A tryptophan lies beside a leucine, a phenylalanine and a tyrosine on the strands of our target, a DUF402 domain-containing protein from Actinomycetes. Charged residues lie nearby, and our binder is a nanobody. All structures and binding effects here come from computer modelling, with nothing measured.

Target sequence: MAPPTTTLLRYLYPDGRVQAALPLRMVEAPAGVVAGWLSSGSEIAYWATTEGEDPRAVPLDSRFHQHLTTAQRAWTGGSVLRVIPLAEPWQVLHFWNADGTFAGWYVNLESEKRRDRLGLVAVDWHLDVLISADFEAEWKDEDEAAAAVKTEYLRDEDLDHARRTGEAIMADPRSFIDALGRWDVTHSPAVSEPALTLPVGWDVL

Starting nanobody: QVQLVESGGGLVQVGGSLRLSCVVSGSFFSDANMGWYRQAPGKRREMVADITYGGTTKYAGSVKGRFTISRDNAKKTSYLQMNNVKPEDTGVYYCRLVFFVRYWGQGTQVTVSS

Numbering is sequential along each chain. Initially, the nanobody's CDR3 reaches that cluster, the target's W75, L93, F95 and Y106, while CDR2 meets the target's helical R56 and D143.

## Mutant 1

We begin with Y53R+F99W. In CDR2, Y53 packs on the target's R56 and A57 and hydrogen-bonds to the R56 backbone; in CDR3, F99 only grazes the target. The pair is predicted to be helpful and becomes the current lead.

R53 forms salt bridges with the target's D141 and E144, and W99 rests on its G77. The bridges plausibly outweigh repulsion from the target's R56 and K140, though either mutation could contribute.

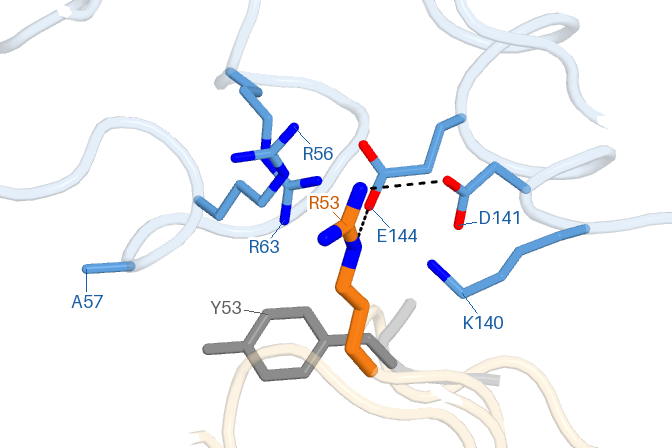
Y53R near the target's R56, D141 and E144, with the old side chain gray, the new one orange and target residues blue. In every panel, a dashed line is a polar contact in that particular model; the text follows the consensus of the predictions, so the two can differ.

## Mutant 2

Next is T56S+R102Q. T56, in CDR2, packs against and hydrogen-bonds to the target's D143; R102, in CDR3, bonds to its S132 and pairs with E138. The prediction is harmful.

The nanobody shifts, and neither replacement holds a steady contact. Serine keeps the hydroxyl, so threonine's methyl may help position it, but glutamine's loss of charge clouds that inference.

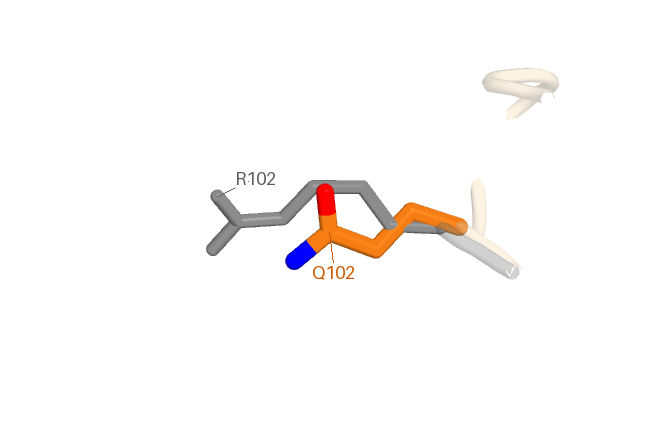
R102Q, with the old binder laid onto the new pose and no target residue close enough to draw.

## Mutant 3

R53Y+G54N+T56Y+R102I replaces both salt-bridging arginines, the threonine on the target's D143, and G54, which skims its R63 and D143. This too is predicted to be harmful.

In a shifted pose, N54 bonds to the target's R56 backbone and Y56 lies on its P59. Those contacts apparently cannot make up for the lost salt bridges and D143 hydrogen bonds, including the one from the binder's unchanged T52.

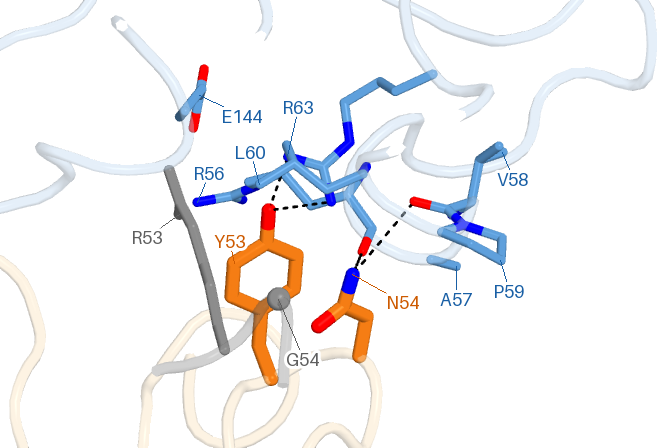
R53Y+G54N near the target's R56, P59, R63 and E144.

## Mutant 4

Now take N33S+T52H+R53W+V98A. N33, in CDR1, brushes the target's K140 and D141; T52 bonds to its D143, R53 bridges two acids, and V98 leans on K140. The set is predicted to be very harmful.

No reliable pose emerges. Bulky rings may fit poorly against the acidic patch, but we have no contacts to check.

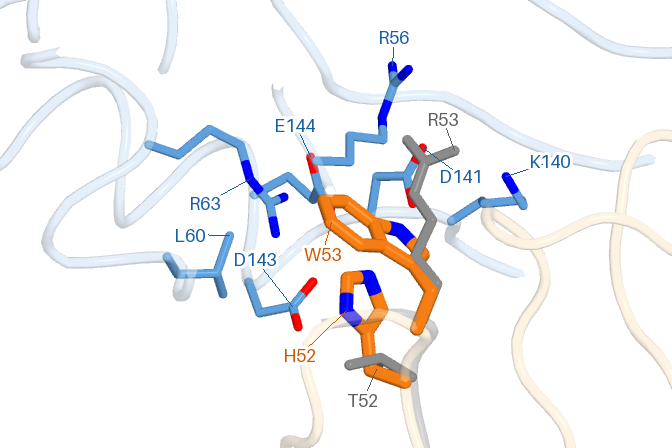
R53W+T52H laid onto the earlier pose, near the target's D141, D143 and E144.

## Mutant 5

T52Q+T56I+F100H+R102K alters both threonines on the target's D143, the arginine at its E138, and F100, which touches all four cluster residues. The modelled effect is harmful.

Both D143 hydrogen bonds disappear, and K102 touches the target's E138 without a salt bridge. H100 reaches only the target's F95 and Y106, suggesting that a smaller, more polar ring covers the cluster poorly.

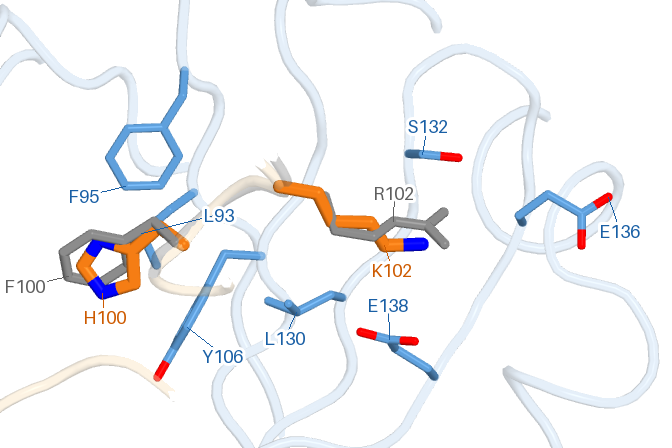
F100H+R102K near the target's F95, Y106 and E138.

## Mutant 6

In R53Y+T56K+V98W+W99Q, the outgoing residues contact the target's D141 and E144, D143, K140 and G77, respectively. The combination comes out as very harmful in the prediction.

W98 packs on the target's L130 and K140, and Q99 makes a backbone hydrogen bond to that lysine. Yet K56 scarcely reaches the target's D143, and Y53 makes no salt bridges. Weaker anchoring of CDR2 is one likely cost.

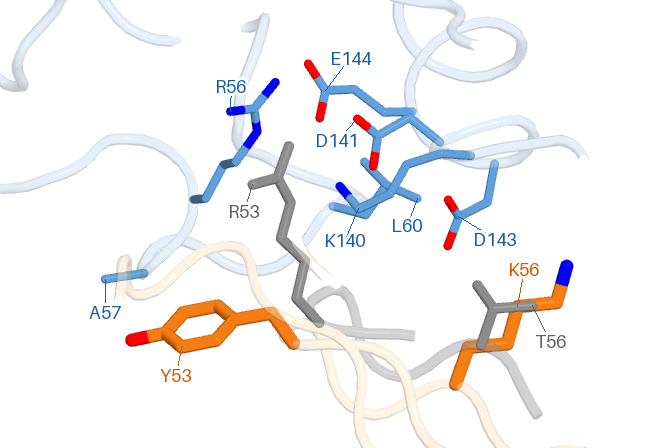
R53Y+T56K near the target's R56, D141, D143 and E144.

## Mutant 7

T56Y+F100M exchanges a hydrogen-bond partner of the target's D143 and the ring on its cluster. Together they are predicted to be harmful.

Y56 packs on the target's L60 and D143 without that bond, and M100 misses its W75. Methionine is hydrophobic, but a flexible chain may cover this surface less well than a flat ring.

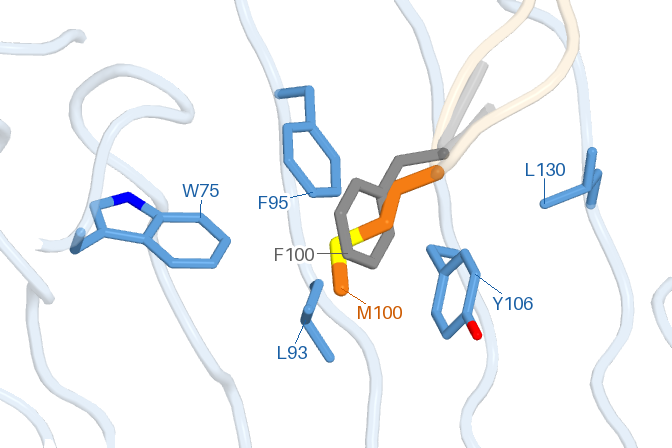
F100M beside the target's W75, L93, F95 and Y106.

## Mutant 8

Consider D31L+T56G+V101I+R102I. D31 sits near the like-charged D54 of the target, and V101 nestles against its F95, A103 and G104; T56 and R102 bond to its D143 and E138. The predicted result is very harmful.

The model finds no dependable placement. Removing several polar contacts while enlarging the valine may be too much, but the causes cannot be separated.

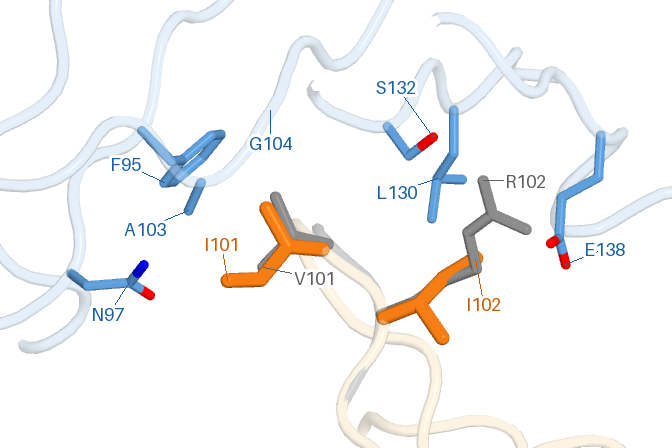
V101I+R102I laid onto the earlier pose, near the target's F95, A103, G104 and E138.

## Mutant 9

R53P+G54V+R96L+F100Q changes the arginine at the target's D141 and E144, the lightly touching glycine, the ring on the cluster, and R96, which pairs with the target's E138. Very harmful is again the prediction.

There is no trustworthy pose, perhaps because salt bridges and aromatic packing are removed together.

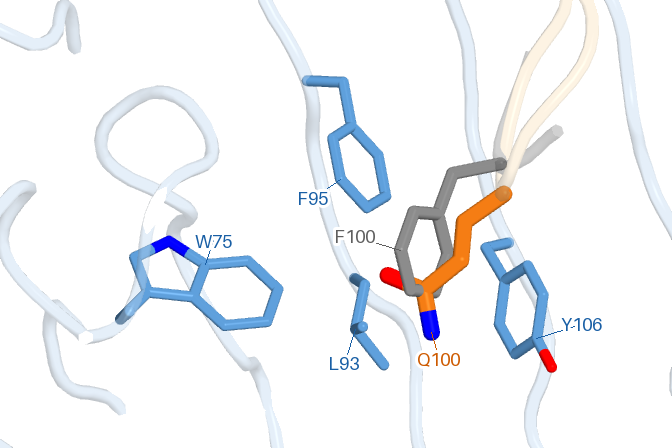
F100Q with the target's W75, L93, F95 and Y106.

## Mutant 10

D31E+T52D+T56P+V101F involves the aspartate near the target's D54, both threonines on its D143, and the valine against its A103 and G104. These changes are predicted to be strongly harmful.

The complex is again too uncertain to read. D52 could repel the target's D143, and F101 may be too large for the valine's place.

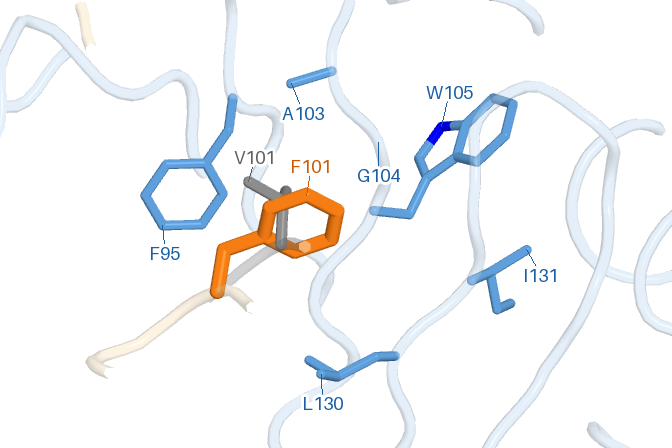
V101F near the target's F95, A103 and G104.

## Mutant 11

D31Q+T52Y+T56G+F100W revisits that aspartate and those threonines, along with the phenylalanine on the cluster. The model predicts a harmful effect.

Q31 gains a hydrogen bond to the target's T76, and W100 keeps all four cluster contacts. Neither Y52 nor G56 holds on to the target, so releasing its D143 is the likelier cost.

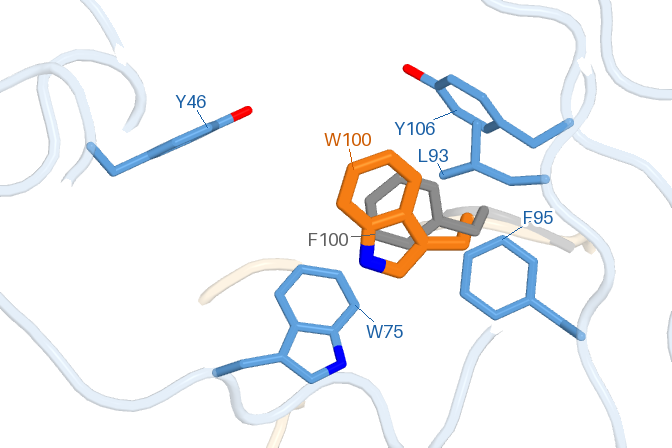
F100W among the target's Y46, W75, L93, F95 and Y106.

## Mutant 12

G54S+F100W pairs a change at the glycine skimming the target's R63 and D143 with the same ring swap on the cluster. It is predicted to be helpful, and both mutations enter the current lead.

S54 packs on the target's L60 and hydrogen-bonds to its R63 and E144, while W100 keeps the same partners. A small hydroxyl seems to suit this polar gap, although the larger ring may contribute too.

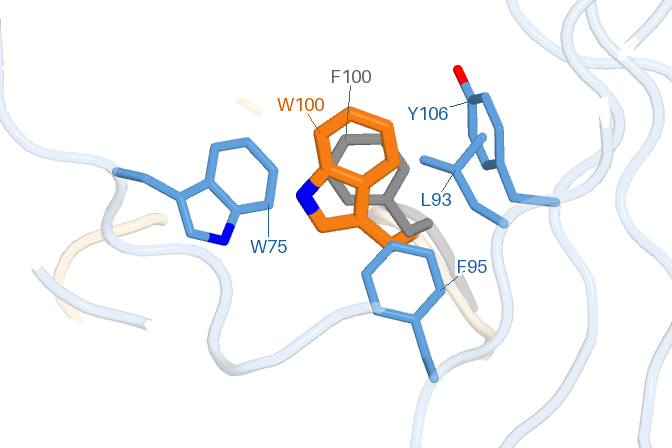
F100W against the target's W75, L93, F95 and Y106.

## Mutant 13

With N33D+W100Y, we change the asparagine brushing the target's K140 and D141 and the tryptophan covering its cluster. The pair is predicted to be harmless, with no real gain, so the current lead stays.

Y100 retains all four contacts, and R102 adds packing on the target's L130. D33 sits near its D141, a like charge that appears tolerated in this combination.

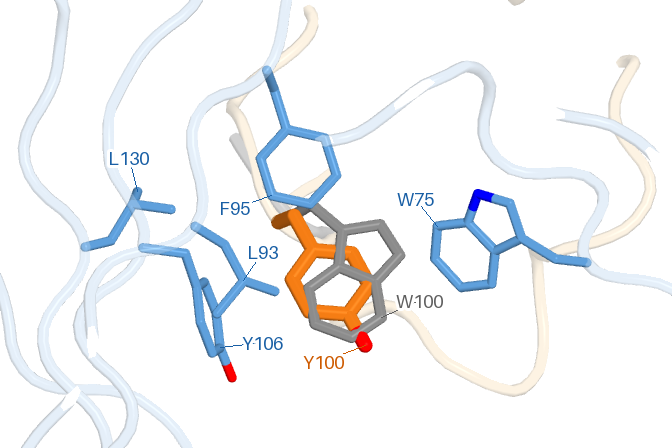
W100Y with the target's W75, L93, F95, Y106 and L130.

## Mutant 14

W100M+V101F changes the neighbours that share the target's F95, one covering the cluster and the other touching A103 and G104. The computed outcome is very harmful.

No pose is reliable. Each replacement has appeared in an earlier losing mutant, consistent with a preference for a ring followed by a small side chain.

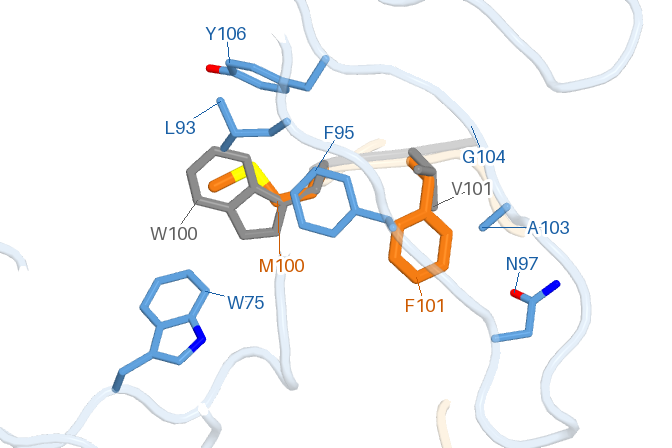
W100M+V101F near the target's W75, F95, A103 and Y106.

## Mutant 15

A32S+N33D+T57I+W100Y repeats mutant 13's changes, near the target's D141 and on its cluster, and adds two at positions without steady target contact. The set is predicted to be helpful, and all four join the current lead.

Y100 still covers the cluster, and W99 now also touches the target's F95. Comparison with mutant 13 points to A32S, T57I or both. Neither makes a steady contact, so any effect is presumably indirect, perhaps through loop shape.

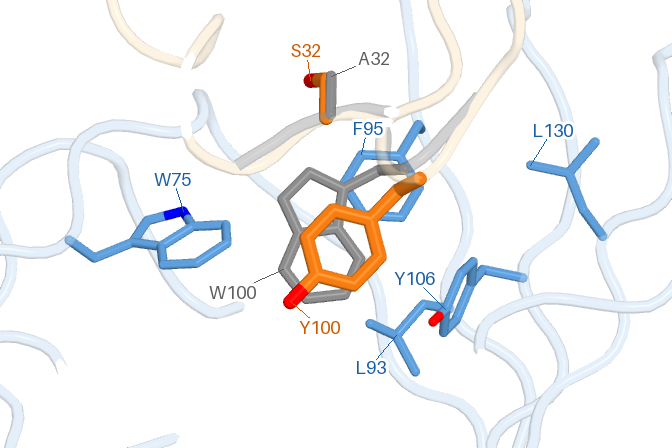
W100Y+A32S, with the target's W75, L93, F95 and Y106.

## Mutant 16

T56I+V98E+Y100K+R102Y replaces residues that contact the target's D143, K140, cluster and E138, in that order. The prediction here is very harmful.

The pose shifts and both D143 hydrogen bonds vanish. E98 pairs with the target's K140 but also approaches its E138, while K100 covers half the cluster and nears its R56. Poorer packing and charge repulsion probably add up.

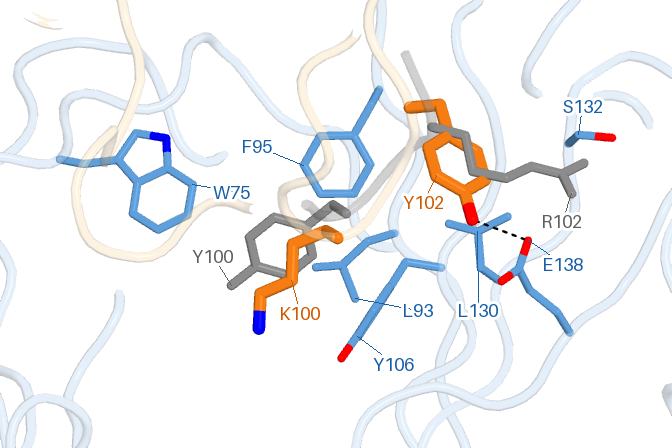
Y100K+R102Y near the target's F95, Y106, L130 and E138.

## Mutant 17

V98A+Y100F+V101A+R102L trims the CDR3 side chains that touch the target's K140, its cluster, its F95, A103 and G104, and its L130, S132 and E138. This is predicted to be very harmful.

F100 keeps all four partners, but A98 hardly touches anything and A101 retains only the target's A103. W99 leaves the target's F95, and L102 makes no polar bonds. Thinner packing around the ring is a likely cause.

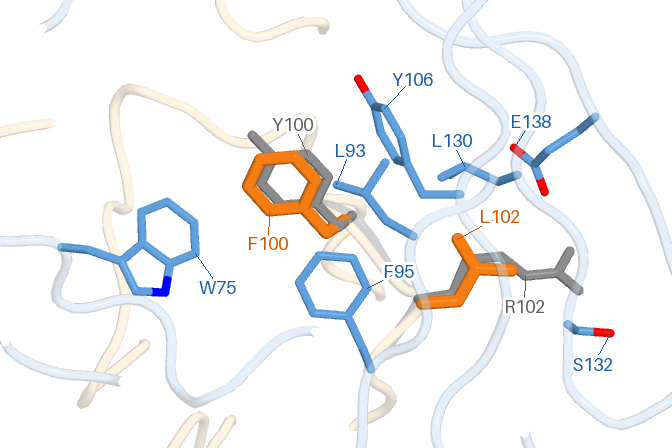
Y100F+R102L near the target's W75, F95, L130 and E138.

## Mutant 18

W99Y+R102I replaces the tryptophan on the target's G77 and F95 and the arginine on its L130, S132 and E138. The pair is predicted to be harmless, leaving the current lead in place.

Both replacements make only glancing contact, so the contacts do not explain this tolerance. R102's salt bridge appears dispensable here, which cautions against blaming it for earlier losses.

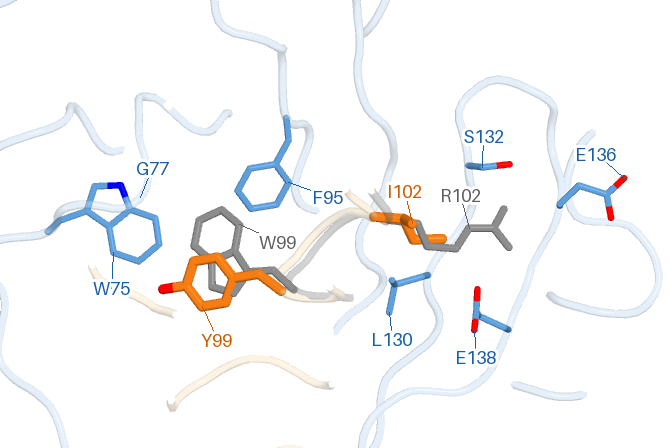
W99Y+R102I near the target's G77, F95, L130 and E138.

## What the target wants

The best design is mutant 15, carrying A32S+N33D+Y53R+G54S+T57I+F99W+F100Y relative to the start. It is predicted to bind far better, with a confidently modelled interface.

Final nanobody: QVQLVESGGGLVQVGGSLRLSCVVSGSFFSDSDMGWYRQAPGKRREMVADITRSGTIKYAGSVKGRFTISRDNAKKTSYLQMNNVKPEDTGVYYCRLVWYVRYWGQGTQVTVSS

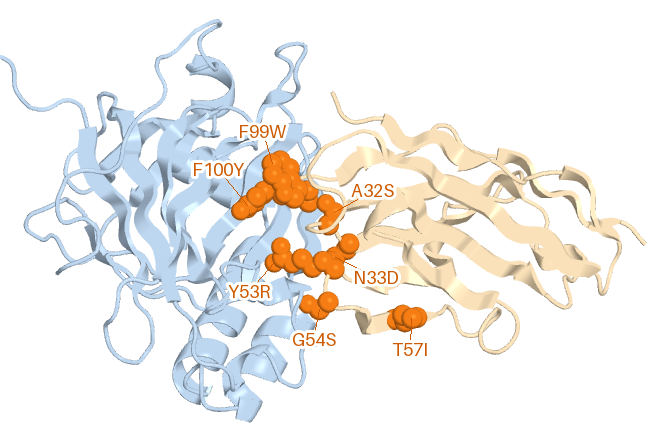
The final complex, with the target pale blue, the binder pale orange and side chains that differ from the start as orange spheres.

The predictions favor a large aromatic ring at binder position 100, whether phenylalanine, tryptophan or tyrosine, covering the target's W75, L93, F95 and Y106. They favor flanking valines at 98 and 101, against the target's K140 and its F95, A103 and G104. Binder R96 pairs with the target's E138 in the best design, while positions 99 and 102 allow some latitude.

In CDR2, they favor threonines at 52 and 56 bonding to the target's D143, arginine at 53 bridging its D141 and E144, and serine at 54 reaching its R63 and E144.

No mutation was tested alone, so these preferences are inferences. With that caution, the predictions argue against replacing either threonine, removing R53's charge, resizing the flanking valines, or putting a small polar, flexible or charged side chain at position 100.